Antibody Fv design against ParE

A glutamate ringed by antibody arginines marks the binding site on the bacterial plasmid stabilization system protein ParE. It sits on an acidic stretch of helix, beside a hydrophobic patch. Every structure here is computed, and every effect on binding comes from a prediction model's assessment of the interface, not from measurement.

Target: MAYNVRIMEKAEQDLSEIVTYFTDKLCNPKAAESLLEEFLEEKNNISDNPYMYPLSNDSVLQSEGYHRFLFKKNYIALYLIDDNEKEVYIMRIFYAKRDYANLI

Starting Fv: VH: EVQLVQSGAEVKKPGESLKISCKGSGYDFTSYRIGWVRQMPGKGLEWMGIIDPGRSRIRYSPSFQGQVTISADKSITTAYLQWSSLKASDTAMYYCARGLSPNSYEFDYWGQGTLVTVSS VL: DIVMTQTPLSSPVTLGQPASISCRSSQSLSFGGFTTYLSWLQQRPGQPPRLLIYKASNRYSGVPDRFSGSGAGTDFTLKISRVEAEDVGVYYCMQNLDQPPTFGGGTKVEIK

A model of the two together, with the target as the first chain:
Amino acid sequence: MAYNVRIMEKAEQDLSEIVTYFTDKLCNPKAAESLLEEFLEEKNNISDNPYMYPLSNDSVLQSEGYHRFLFKKNYIALYLIDDNEKEVYIMRIFYAKRDYANLI
Amino acid sequence: EVQLVQSGAEVKKPGESLKISCKGSGYDFTSYRIGWVRQMPGKGLEWMGIIDPGRSRIRYSPSFQGQVTISADKSITTAYLQWSSLKASDTAMYYCARGLSPNSYEFDYWGQGTLVTVSS
Amino acid sequence: DIVMTQTPLSSPVTLGQPASISCRSSQSLSFGGFTTYLSWLQQRPGQPPRLLIYKASNRYSGVPDRFSGSGAGTDFTLKISRVEAEDVGVYYCMQNLDQPPTFGGGTKVEIK
């Protein structure tokens, strides 16, 4: 049975900021569109199987149960799984080379 | 030129099995999704499910999960929709449609349709 | 599931006059503060559906410029600036944001 995937408010905000970077700073709306399509596909994938992607490499995030997936090469989404409610919560989205463990 | 060519009309009895086909040509078959859409006589469109032949992933609408099987054969660029036991309520037109881009659920090319009639 | 509601159910139009079709979704189809996942399809009598508009306002290749789409959030409109005889058929909106994708109930455009 598929999990219900919720994009939490702060993750929506993170994603919007990334899109604005592509459209405004890079002047590349096609890349922004591609990024969103890749994110939505990964959202569908973790709805089908939330355990398909590993726990975070950061020891604190790993101990708190954060899983991660990459999209558009350089972006990471961090998510938590609630097996009892069959829900997945996408908590944050960062540029993958950022020190994001301290920004949670 | 991108084309989706479906198998011909079927007249069946309740309880019979059926497998209808959708052959894609003019594009890289494994790079695009193929969806199936039902249109009951005089009614609107219903999304049934979708297959990604390149990733071997299938998604069904909850309304059709367990009612039909979607599959594909990459070697002959063909997607399939099949029933193990038809019901009279399966009488409908069935369309296949291709995604607009590799990760898209928006449909740009549509097959001509396969009319399935199930009557006793 | 996202519910898509179309109005009117039927739109009789005099040749050469404009037509306007509305579609409302039960939740926003805008995503990432940027893209809106709404398509418009045309189904002429006896034919398969055909894509007219994707992402709310983008006209698909080969679609005449008398067709235009607009809207964001939950309210969308398809306009035909001057209806021609070949425009007779049923028009459907479709959302592609959430699984499963869902269609509106359709709007029949006919010549009066």

Binder residues are labelled HC (heavy chain) or LC (light chain), and unlabelled residues belong to ParE. Numbering is sequential along each chain and follows no antibody scheme.

The glutamate is E41. At the start it forms salt bridges with HC R33, HC R57 and HC R59, and a hydrogen bond with HC Y105. In CDR-L1, LC F31 and LC F34 cover the patch around L36.

Step 1. HC R57→Y, HC R59→H and LC T35→R give a far poorer predicted binder. Both CDR-H2 arginines originally pair with E41 and hydrogen-bond to N45, while HC R59 also reaches N44 and D48. LC T35 only grazes E33 and L36. The mutant cannot be placed reliably on ParE, so its contacts are unknown. Losing positive charge opposite the acidic helix is a plausible cause. The starting Fv remains the working design.

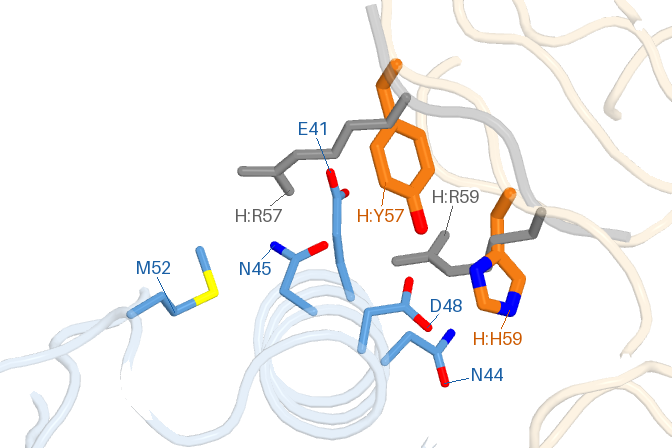
HC R59→H and HC R57→Y near E41, N44, N45, D48 and M52, with old side chains gray, new ones orange and target residues blue. Throughout, dashed lines are the polar contacts of just the one model drawn; a bond that most other predictions lack is treated as absent in the text.

Step 2. With HC R57→K, HC R59→F and LC F34→V, predicted affinity is much lower. LC F34 normally lies across V19, T23, P29, A32, E33 and L36. Valine is probably too small to cover that surface, and phenylalanine at HC 59 cannot form salt bridges. No dependable pose emerges to check either idea, and the mutations are dropped.

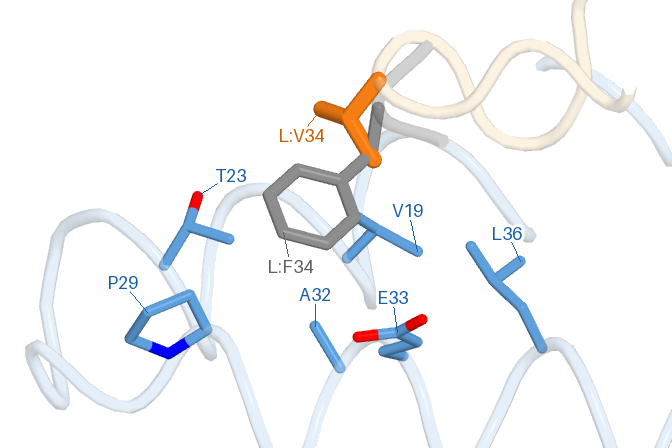
LC F34→V with target V19, T23, P29, A32, E33 and L36.

Step 3. Combining HC R59→N, LC F34→H and LC L97→Y makes a much poorer predicted binder, again with an uncertain placement. The mutations remove the charge facing E41 and D48, make the CDR-L1 ring smaller and more polar, and enlarge the CDR-L3 residue that rests on L40. Any of these could contribute, and none is kept.

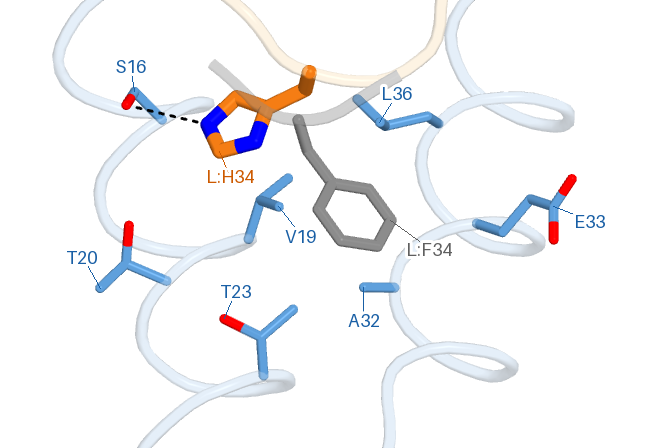
LC F34→H among target S16, V19, T20, T23, A32, E33 and L36.

Step 4. LC G32→I yields a better predicted binder. The glycine in CDR-L1 only brushes S16, V19 and L36, whereas isoleucine settles against L15, V19 and L36. Burying more of the hydrophobic patch likely explains the gain, which comes despite a lost salt bridge between LC D98 and K43. This becomes the working design.

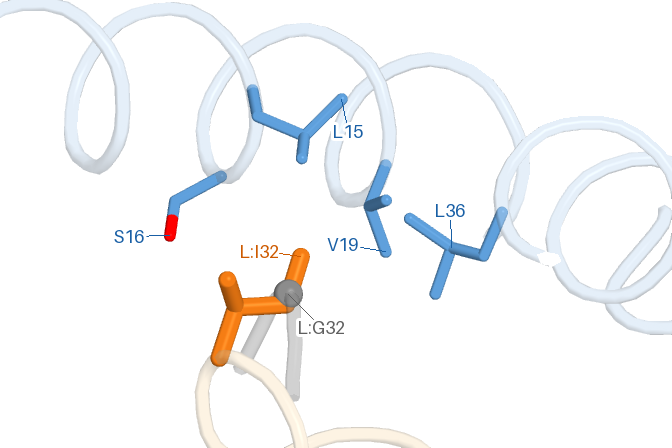
LC G32→I beside target L15, S16, V19 and L36.

Step 5. After HC R33→F and LC Q99→T, predicted affinity is higher. In CDR-H1, a salt bridge to E41 gives way to a ring lying against that glutamate. In CDR-L3, threonine keeps little of the glutamine's contact with N44. New packing also appears between HC N103 and E38, HC Y105 and E41, and LC K55 and E33. The loops may fit the helix more closely, though this step cannot divide the credit. Both mutations are carried forward.

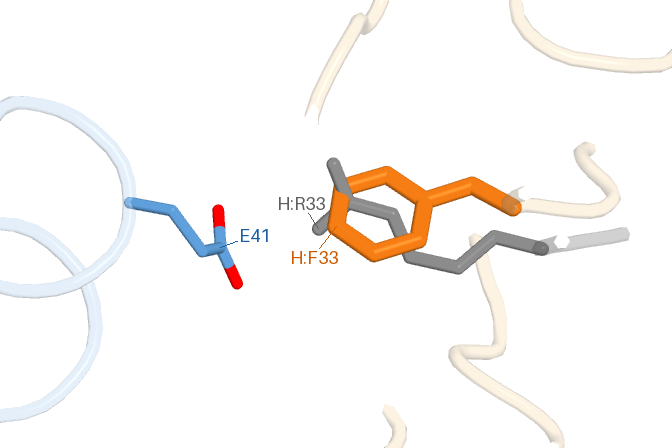
HC R33→F next to target E41.

Step 6. The variant with HC R57→L, HC P102→K and LC F34→K is a poorer predicted binder. Lysine at LC 34 keeps V19 but leaves T23, A32 and L36, contacting S16 and hydrogen-bonding to T20 instead. LC I32 likewise trades V19 and L36 for S16. HC L57 scarcely reaches N45, and HC 102 stays marginal to E37. Thinner coverage of the hydrophobic patch probably outweighs a new salt bridge from HC R55 to E42. The working design stands.

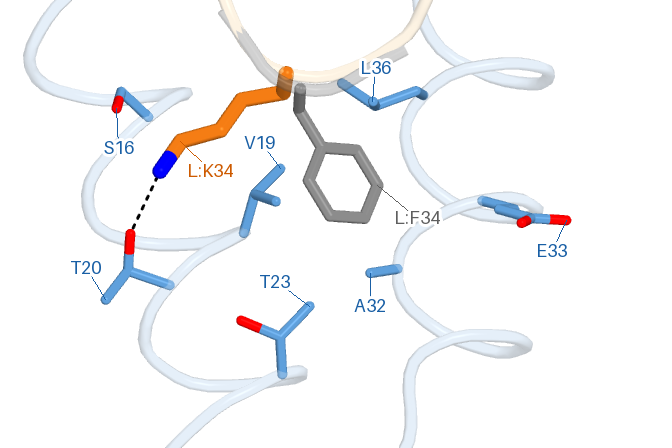
LC F34→K with target S16, V19, T20, T23, A32, E33 and L36.

Step 7. HC F33→K on its own lowers predicted affinity. Lysine replaces the ring's packing with a salt bridge to E41, but HC D52 now lies close to that same negative charge, and LC K55 loses its packing against E33. Together with step 5, this suggests that an aromatic surface suits HC 33 better than a positive charge, even opposite a glutamate. The phenylalanine stays.

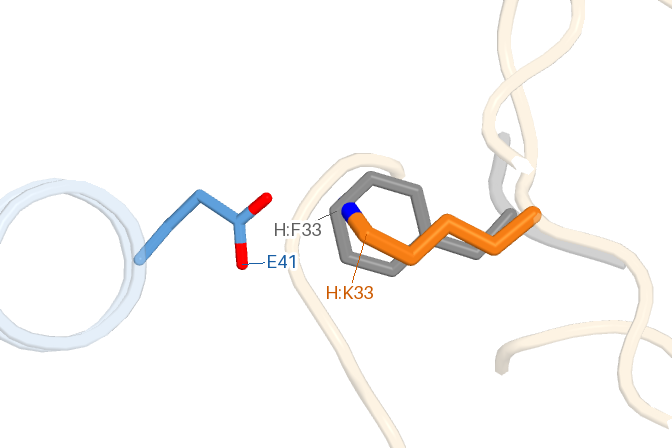
HC F33→K next to target E41.

Step 8. HC N103→Y leaves predicted affinity about the same. At this CDR-H3 position, both asparagine and tyrosine lie against E37, E38 and E41, so the larger ring apparently finds nothing new to hold. The packing of LC K55 on E33 disappears. The working design keeps asparagine.

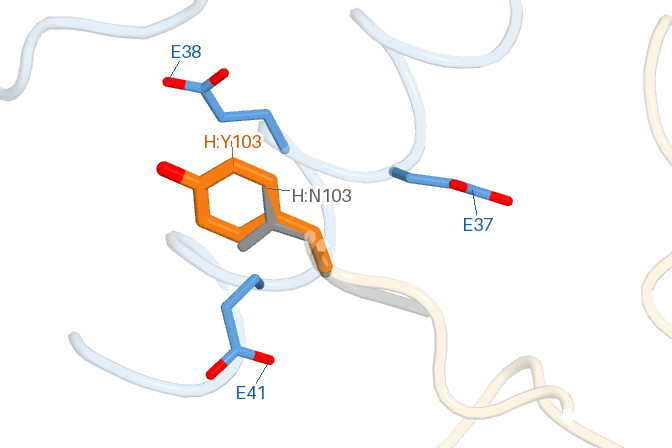
HC N103→Y alongside target E37, E38 and E41.

Step 9. HC R55→K, LC T35→V and LC Y37→F together produce a better predicted binder. The contacts do not explain why. HC 55 has no consistent partner before or after, LC V35 only skims L36, and LC F37 meets E37 and L40 just as tyrosine does. Packing is even lost between LC K55 and E33 and between LC L97 and L40. Shedding hydroxyl groups may make CDR-L1 easier to bury, but that is conjecture. All three mutations enter the working design.

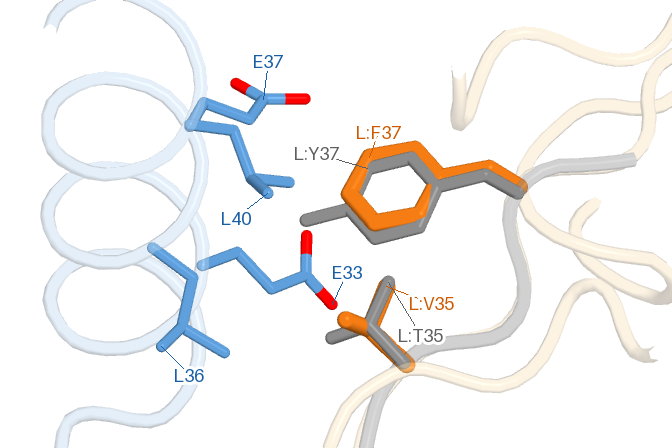
LC Y37→F and LC T35→V with target E33, L36, E37 and L40.

Step 10. With HC R57→K, HC R59→K and HC P102→L, predicted affinity is lower. HC K59 retains the salt bridge to D48 but loses the arginine's contacts with E41, N44 and N45. HC K57 gives up the hydrogen bond to N45, and HC L102 remains peripheral to E37. Charge is conserved, so the likely deficit is arginine's broad guanidinium group, which can engage several neighbours at once. The set is discarded.

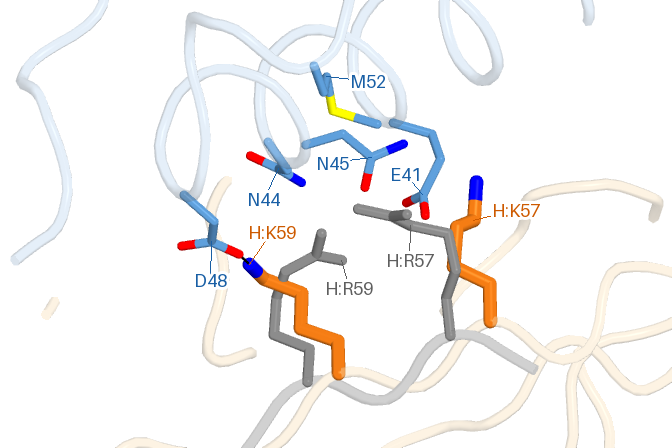
HC R59→K and HC R57→K near target E41, N44, N45, D48 and M52.

Step 11. Pairing HC Y105→R with LC F34→I gives a far poorer predicted binder. HC 105 exchanges its hydrogen bond and packing with E41 for a salt bridge, and HC N103 comes away from E41. LC I34 reaches only S16 and V19, leaving most of the ring's footprint. New contacts from LC I32 to E12 and LC V35 to L36 evidently do not compensate. Either lost aromatic could be responsible, and the working design retains both.

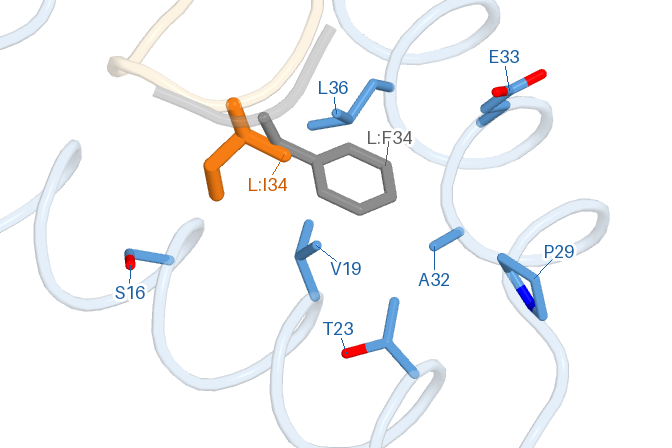
LC F34→I with target S16, V19, T23, P29, A32, E33 and L36.

Step 12. HC E106→K with LC V35→L sharply lowers predicted affinity. Locally the changes look attractive: HC 106 no longer holds a negative charge near E37, LC L35 fits against E33 and L36, and LC K55 gains a salt bridge to E33. However, the new lysine finds no stable partner, HC S101 loses its hydrogen bond to E37, and HC N103 leaves E37 and E38. The glutamate may help shape CDR-H3, or the larger leucine may shift the binder. Neither mutation is adopted.

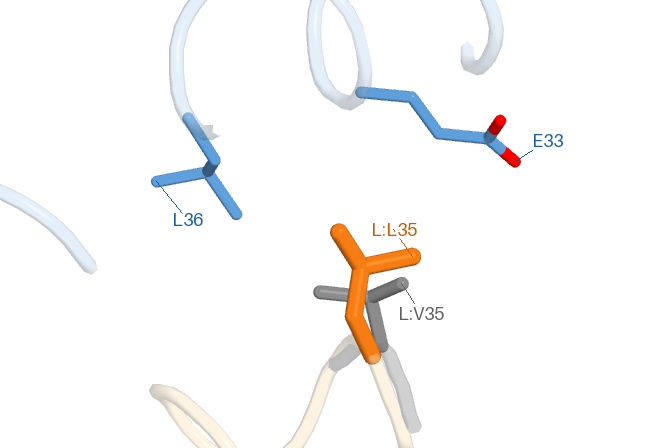
LC V35→L beside target E33 and L36.

Step 13. For HC R57→I, predicted affinity is essentially unchanged. Arginine's hydrogen bond and packing with N45 dwindle to a faint contact, apparently at little cost. This hints that the losses in earlier combinations involving HC 57 owe more to the accompanying mutations. The working design keeps arginine.

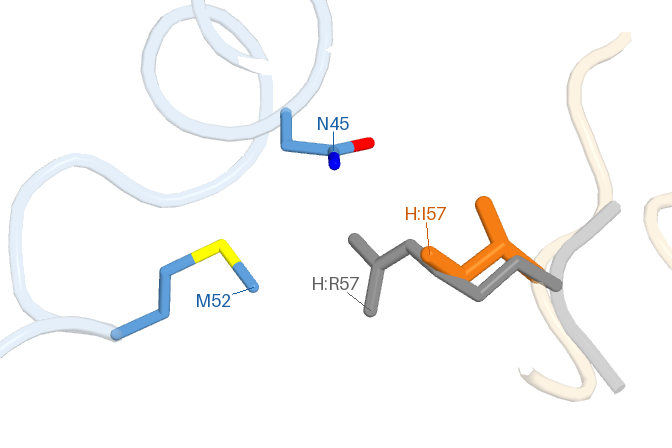
HC R57→I near target N45 and M52.

Step 14. HC R57→T, HC N103→H and LC F31→I make a much poorer predicted binder. LC I31 still meets F39 and L40 but loses the ring's reach to I7, L15 and L36. HC H103 holds only E38, and HC T57 disengages, although LC L97 regains L40. Steps 8 and 13 show some tolerance at the two HC positions, making LC F31 the leading suspect, but those steps test different replacements. The mutations are dropped.

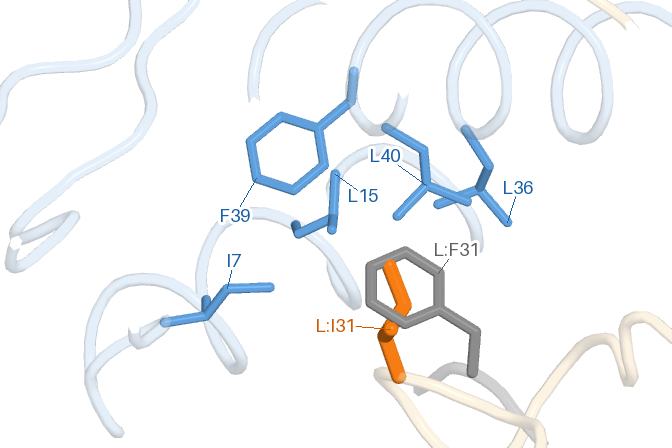
LC F31→I among target I7, L15, L36, F39 and L40.

Step 15. With HC R59→A alone, predicted affinity is lower. The salt bridges to E41 and D48, the hydrogen bond to N45 and the packing against N44 all vanish, leaving a glancing contact with D48. This isolates a contribution from HC R59 and supports the reading of step 10. The arginine is retained.

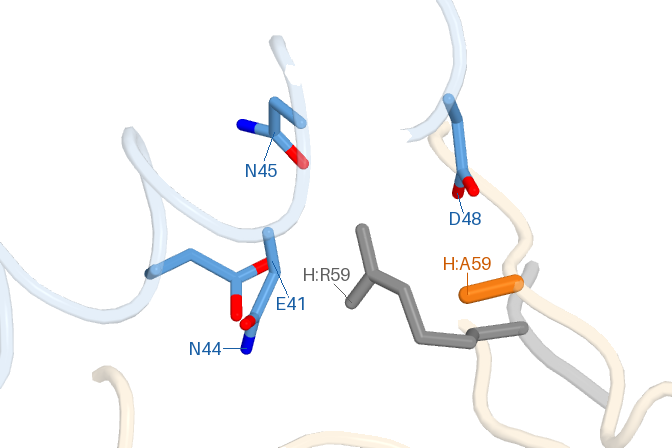
HC R59→A with target E41, N44, N45 and D48.

The best design overall is the working design from step 9. It carries HC R33→F, HC R55→K, LC G32→I, LC T35→V, LC Y37→F and LC Q99→T. It is a far better predicted binder than the starting Fv, and its interface is modelled with confidence.

Final Fv: VH: EVQLVQSGAEVKKPGESLKISCKGSGYDFTSYFIGWVRQMPGKGLEWMGIIDPGKSRIRYSPSFQGQVTISADKSITTAYLQWSSLKASDTAMYYCARGLSPNSYEFDYWGQGTLVTVSS VL: DIVMTQTPLSSPVTLGQPASISCRSSQSLSFIGFVTFLSWLQQRPGQPPRLLIYKASNRYSGVPDRFSGSGAGTDFTLKISRVEAEDVGVYYCMQNLDTPPTFGGGTKVEIK

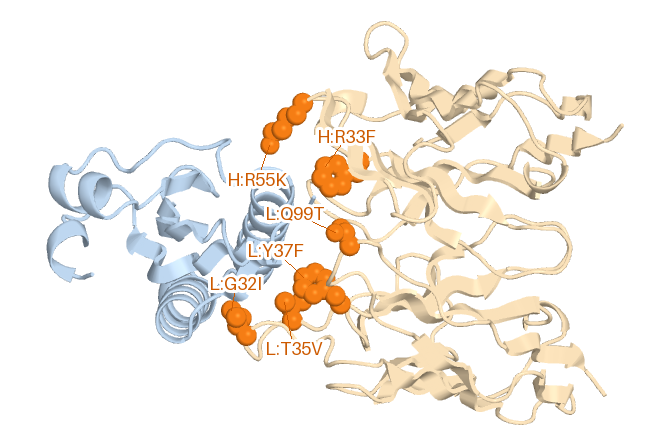
The final complex, with ParE pale blue, the binder pale orange and side chains that differ from the start as orange spheres.

On ParE's hydrophobic patch, the predictions favor large nonpolar side chains from CDR-L1. LC F31 reaches toward I7, L15 and F39, LC I32 fills the space beside L15, V19 and L36, and LC F34 spans the surface from V19 to L36. An aromatic ring at LC 37 extends the cover to E37 and L40.

Along the acidic helix, they favor arginine at HC 59 to link E41, N44, N45 and D48, and phenylalanine at HC 33 against E41. The best model also keeps hydrogen bonds from HC S101 to E37 and HC Y105 to E41. There is some freedom at HC 57, which accepts isoleucine, and at HC 103, which accepts tyrosine.

The predictions argue against replacing HC R59, and against smaller or polar substitutes for LC F31 and LC F34, although those rings are only tested in combinations. They also discourage adding positive charge simply because the site is acidic: every variant that introduces it at HC 33, HC 105 or HC 106 is a poorer predicted binder, even where a new salt bridge forms.